The target is cytochrome b562 from Acinetobacter, or possibly one domain of it. Its site is mostly helical, mixing hydrophobic side chains with polar and charged ones.

Target sequence: MKTVWFSALFLSCFGLSHLATAATLHDNMVTIATAYADFNKSTNANDASSALTKMRMAALDSKTSKPNKLKNQPDNSAPVKDYQAGLDQLVAEIDKTSGLVKANQLAQAKVEGKNLLNIRNENHKRFK

The starting design is a 63-residue minibinder with two helices: SAALELLIAIYMLFYMLRDFFLDEEGGGDEEEEEMFERIMDEMEKMMEEAIREEEEEELRRRQ

Co-folded model of the target and the binder:
């Protein structure tokens, strides 16, 4: 069981598929990490946008909860505001990246550089 | 690049939450603590590789 958790860190649900009774903050954080891995491995705009959408949904869902350490803090306290701001910043970065994916797809289709595409594919394998 | 900025944002969020996971789980669950630390290590590796790739791209552009 423990080995399955480690070996599945970025390739599958981290063994967390059995936790899906309701999305907890932990589940949402795992989803963000796995969606980033999916985005990083993607080779086309549709797959990249799908991964970013999953990431965005998990980030927004995380805003509806507090970490247990912060549950005794008022919603307007500085630590809770910092937590919310971090999620807001992540969503903003996701939206920025989604726009660039759409623009980059058009630019890549026009440039059709075979050697450039091969170099990019080789570099993507190195990020495993 | 946008991918690196996204990864940094995710890392900073998880870093902020690290105390939450350790305080709740540091009371007894070493397995989940190890999993969280491994996720953080993987993200650090990905950031190092992305930074290195950007530096290599900039060197190519100077040609």
């Amino acid at each position: 069981m423990k080995t399955v958790w480690f070996s599945a860190l970025f390739l599958s649900c981290f063994g967390l598929s059995h936790l899906a009774t309701a999305a907890t903050l932990h589940d949402n954080m795992v989803t963000i990490a796995t969606a980033y891995a999916d985005f990083n491995k993607s080779t086309n705009a549709n797959d990249a946008s799908s991964a970013l959408t999953k990431m965005r949904m998990a980030a927004l869902d995380s805003k509806t909860s507090k970490p247990n350490k912060l549950k005794n803090q008022p919603d307007n306290s500085a630590p809770v505001k910092d937590y919310q701001a971090g999620l807001d910043q992540l969503v903003a970065e996701i939206d920025k990246t989604s726009g660039l994916v759409k623009a980059n797809q058009l630019a890549q289709a026009k440039v059709e550089g075979k050697n450039l595409l091969n170099i990019r594919n080789e570099n993507h394998k190195r990020f495993k | 690049s946008a991918a690196l900025e996204l990864l940094i944002a995710i890392y900073m969020l998880f870093y902020m939450l690290r105390d939450f996971f350790l305080d709740e789980e540091g009371g007894g669950d070493e397995e989940e603590e190890e999993m969280f630390e491994r996720i953080m290590d993987e993200m650090e590796k990905m950031m190092e590789e992305a930074i290195r790739e950007e530096e290599e791209e900039e060197l190519r552009r100077r040609q």

Every structure and outcome here is computed, a plausible guess rather than a measurement.

## Variant 1

Q: What do E5R and A50M do to the starting binder?

A: The variant ranks higher, and both swaps are kept. On the binder's first helix, Glu5 pairs with target Lys96 but lies near the like-charged Glu93; Arg5 reverses that arrangement. On the second helix, Met50 grazes target Tyr36, where Ala50 has no steady contact. The pose also shifts, and neither swap can be credited alone.

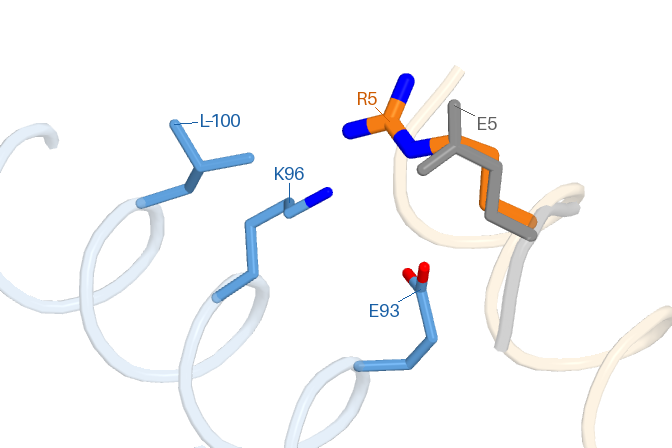
E5R, with the old side chain gray, the new one orange, and target Glu93, Lys96 and Leu100 blue. Only one of the repeated predictions is pictured each time, with dashes for its possible hydrogen bonds; the discussion ignores those that don't recur across predictions.

## Variant 2

Q: How does the binder fare with F21Y and M35W?

A: It outperforms the best design so far in silico and replaces it. Binder Met35 touches target His26, whereas Trp35 also reaches Leu9, Met29 and Val30 in a shifted pose. Binder position 21 trades packing against target Met29 for a light touch on Leu25. The broad indole may bury more hydrophobic surface, though its effect is not isolated.

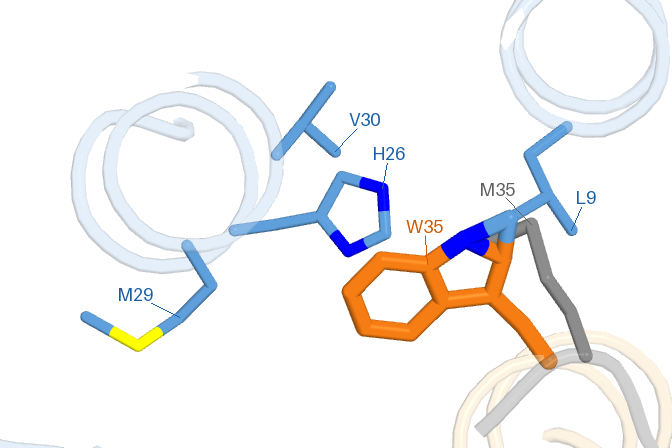
M35W with target Leu9, His26, Met29 and Val30, the old binder laid onto the new pose.

## Variant 3

Q: What follows from I8R and I39T?

A: The pair is predicted to be advantageous and carries forward. Binder position 8 has no steady target contact either way. Binder Ile39 rests against target Leu9, while the smaller Thr39 only brushes Ala33. The benefit may be indirect: binder Tyr21 gains a hydrogen bond to the target's His26 backbone, and binder Trp35 and Phe36 reach target Ala33 and Met29, respectively.

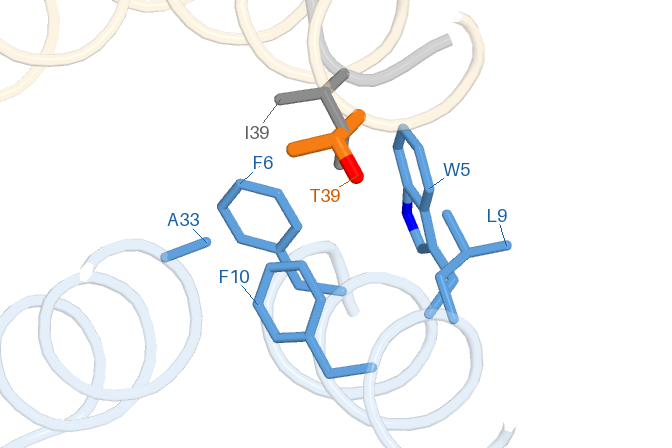
I39T with target Trp5, Phe6, Leu9, Phe10 and Ala33.

## Variant 4

Q: What happens with A3R and F14I?

A: The variant ranks far lower and is dropped. In the best design so far, binder Ala3 hydrogen-bonds through its backbone to target Tyr36, and binder Phe14 covers target Met29 and Ala33. The variant cannot be placed reliably, so its contacts are unknown. Arginine may crowd the interface, isoleucine may fail to fill the ring's space, or both.

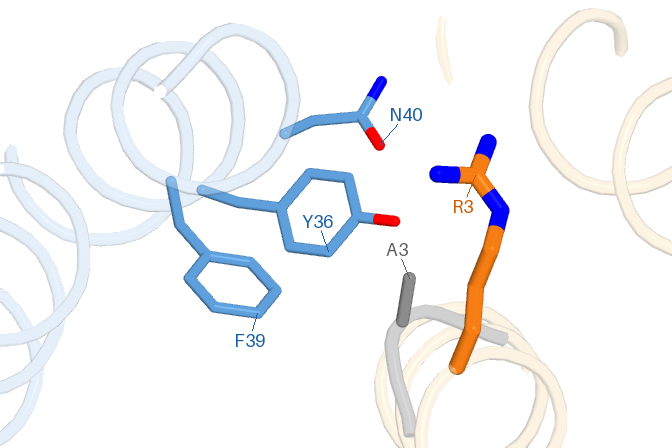
A3R with target Tyr36, Phe39 and Asn40, the variant laid onto the earlier pose.

## Variant 5

Q: Where do Y15S and I51R leave the design?

A: It ranks about the same, and neither swap is kept. Neither binder position steadily touches the target before or after, which may explain the tolerance, although binder Tyr21 loses its bond to the target's His26 backbone.

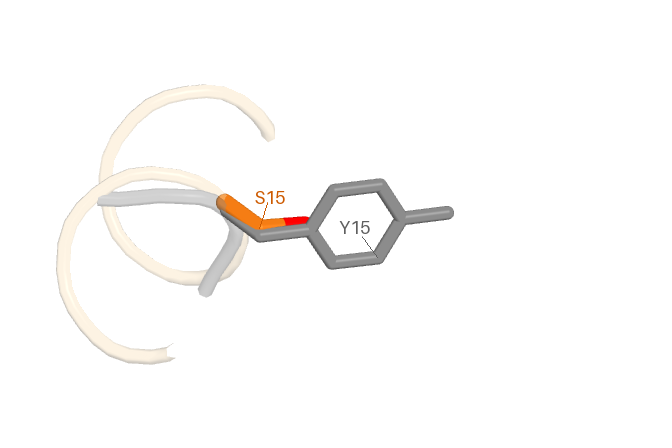
Y15S, with no target residue close enough to draw.

## Variant 6

Q: What does E42R do alone?

A: It ranks better and gives the new best design so far. Neither Glu42 nor Arg42 on the binder holds a target contact. The pose shifts, breaking binder Tyr21's bond to the target's His26 backbone and parting binder Phe36 from target Met29. These contacts do not explain the gain.

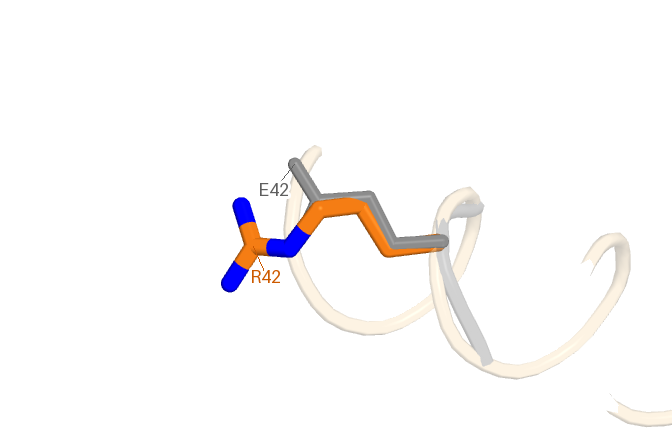
E42R, the old binder laid onto the new pose, with no target residue nearby.

## Variant 7

Q: What is the effect of A3S with I10D?

A: The pair is predicted to be severely damaging and is discarded. Binder Ile10 nestles among target Ile32, Tyr36 and Met55, and binder Ala3 bonds through its backbone to that tyrosine. No trustworthy pose emerges for the variant. Burying charged aspartate in a hydrophobic patch is a likely cause, but serine may contribute.

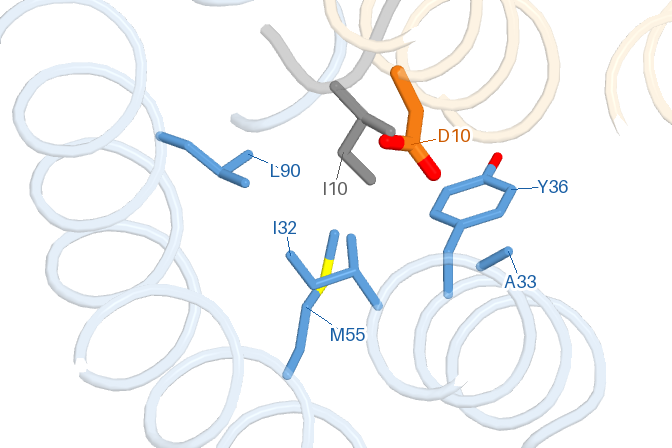
I10D with target Ile32, Ala33, Tyr36, Met55 and Leu90.

## Variant 8

Q: How do M12N and W35F fare?

A: They underperform in silico and are left behind. Binder position 12 makes no steady contact in either form. Binder Phe35 retains target His26, Met29 and Val30 but misses Ala33, which Trp35 reaches. The smaller ring may cover this patch less well, though binder Asp19 and Tyr21 also lose hydrogen bonds, and asparagine could weaken the first helix.

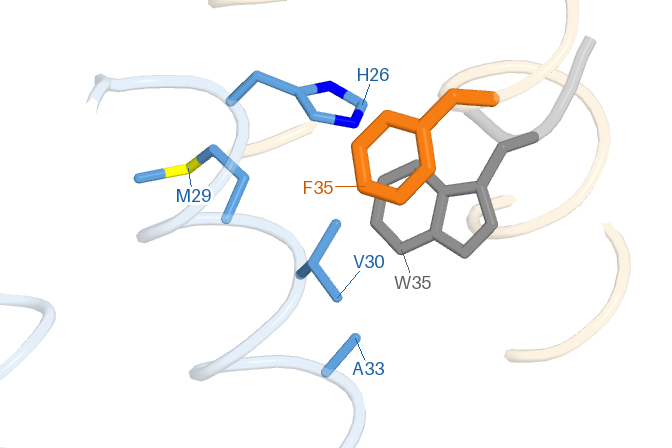
W35F with target His26, Met29, Val30 and Ala33.

## Variant 9

Q: What comes of E32F and M46T?

A: Together they are predicted to stabilize the complex, and both are kept. Binder Glu32 touches target His26; Phe32 adds Met29, plausibly a good partner for a nonpolar ring. Binder position 46 gives up target Tyr36 and just skims Asn40. As the pose shifts, binder Leu13 gains target Leu90 and binder Phe14 gains Ile32 and Ala33, while binder Phe20 leaves Pro67 and Lys69. Better hydrophobic packing may explain the result, with either swap responsible.

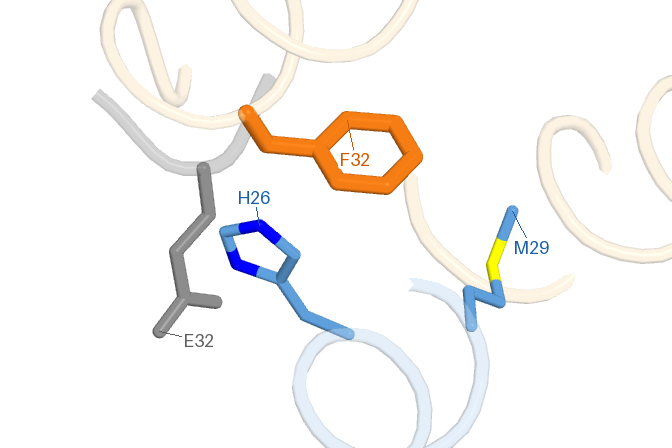
E32F with target His26 and Met29.

## Variant 10

Q: How does the design respond to R18V and R38E?

A: It ranks worse, so both arginines stay. Neither binder position has a steady target partner before or after, yet the pose shifts and binder Trp35 loses target His26. Valine's poor fit to helices could matter, but the contacts give no direct explanation.

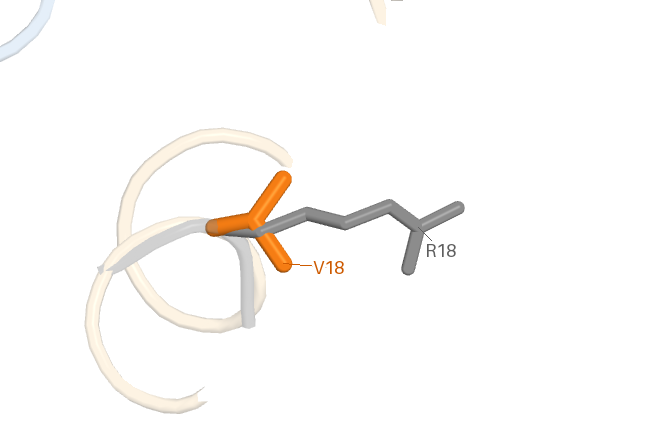
R18V, the old binder laid onto the new pose, with no target residue nearby.

## Variant 11

Q: What does L13A change?

A: The swap is predicted to be tolerated, with no gain, and is not adopted. Binder Leu13 lies against target Gly86, Leu87 and Leu90; Ala13 keeps only Leu90 in a shifted pose. Leucine's extra reach appears dispensable.

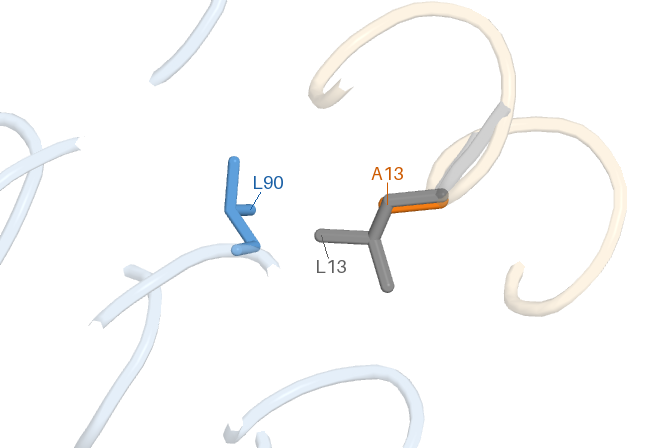
L13A with target Leu90, the old binder laid onto the new pose.

## Variant 12

Q: What about R38E by itself?

A: The rank hardly moves, and the binder keeps Arg38. The pose shifts, but neither side chain steadily engages the target. This suggests that the loss in variant 10 comes from R18V or from the combination.

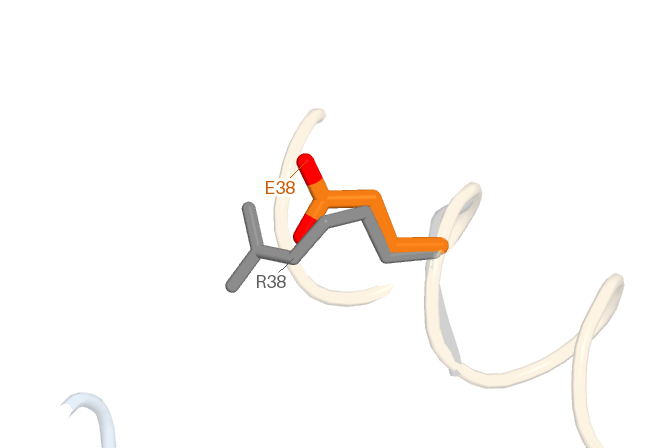
R38E, the old binder laid onto the new pose, with no target residue nearby.

## Variant 13

Q: What happens when L13A is paired with E44R?

A: The variant ranks about level and is set aside. Binder Ala13 again retains only target Leu90, and binder position 44 has no steady contact either way. Binder Asp23 loses its salt bridge to target Lys69, suggesting that this pairing is not essential.

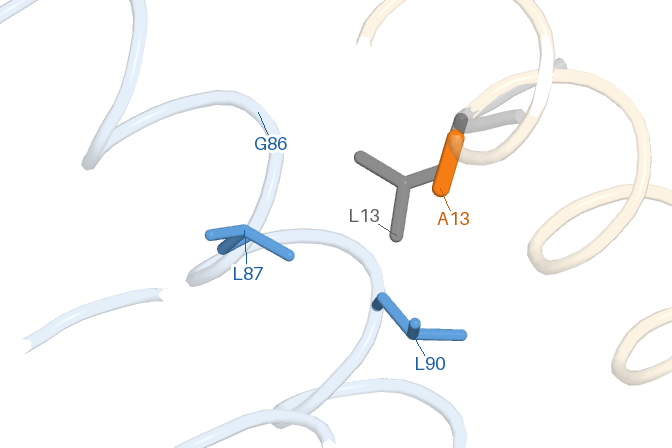
L13A with target Gly86, Leu87 and Leu90.

## Variant 14

Q: How does R38E fare alongside E58A?

A: It performs much like the best design so far in silico, and neither swap carries forward. Although the pose moves, both binder positions lack steady target contacts before and after, consistent with a minor role.

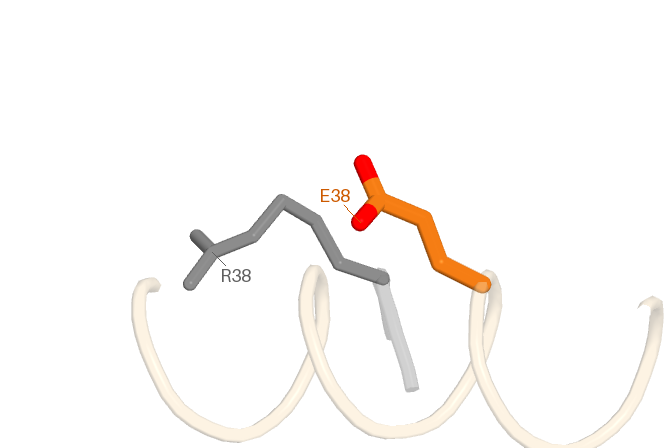
R38E, with no target residue close enough to draw.

## Variant 15

Q: What results from D41R with R42E?

A: The ranking is essentially unchanged, and the pair is not kept. Neither binder position holds a target contact with either charge. Undoing the favorable E42R costs little here, perhaps because the neighboring Arg41 compensates.

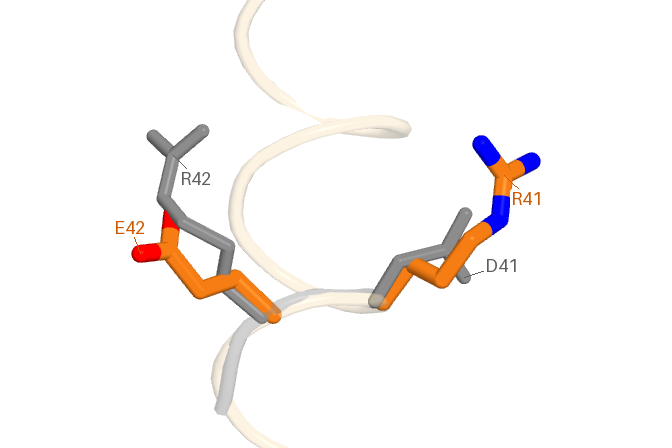
R42E and D41R, with no target residue close enough to draw.

## Variant 16

Q: What do R5D and F20T do together?

A: They are predicted to be roughly neutral and are not adopted. Binder Asp5 pairs with target Lys96 and sits near Glu93, exchanging Arg5's attraction and repulsion. Binder Phe20 rests on target Leu70, Pro79 and Tyr83, whereas Thr20 makes a backbone hydrogen bond to Lys69. In the shifted pose, binder Tyr21 takes over phenylalanine's former partners, possibly offsetting the loss.

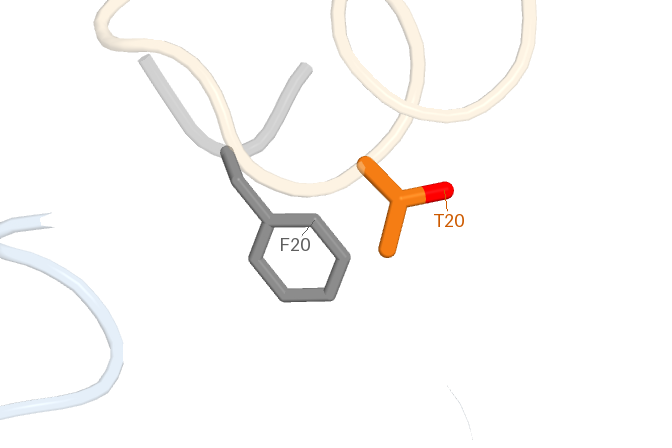
F20T, the old binder laid onto the new pose, with no target residue nearby.

## The resulting design

Variant 9 is the overall best and ranks far higher than the start, with a confidently predicted interface. It carries E5R, I8R, F21Y, E32F, M35W, I39T, E42R, M46T and A50M.

Its sequence: SAALRLLRAIYMLFYMLRDFYLDEEGGGDEEFEEWFERTMDRMEKTMEEMIREEEEEELRRRQ

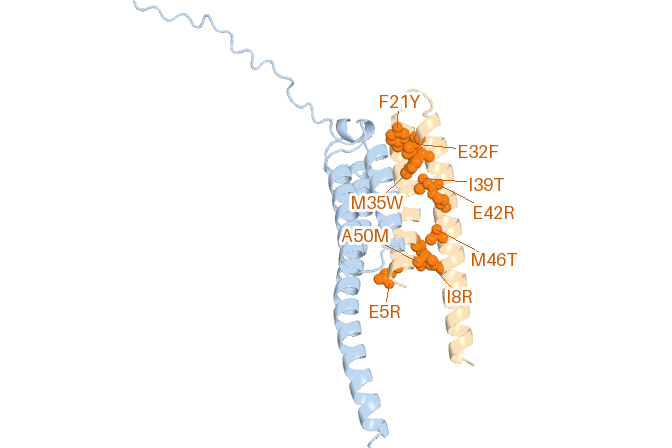
The final complex, with the target pale blue, the binder pale orange, and side chains that differ from the start as orange spheres.

## What this target wants

The predictions favor a hydrophobic face on the binder's first helix. Binder Leu6, Leu7 and Ile10 gather around target Tyr36, while binder Phe14 and Leu17 cover target Met29. The safest choices appear to be alanine at binder position 3, a nonpolar side chain at 10 and an aromatic ring at 14, although this evidence comes from paired swaps.

On the second helix, the favored designs carry large aromatics, Phe32 and Trp35, against target His26 and Met29. There is more latitude elsewhere: binder position 13 accepts alanine, and position 5 finds a salt bridge with either charge.

The predictions argue against placing charge in the hydrophobic face or shrinking the rings at binder positions 14 and 35. They also suggest care with binder Arg18 and Arg42, since residues without steady target contacts can still affect the ranking.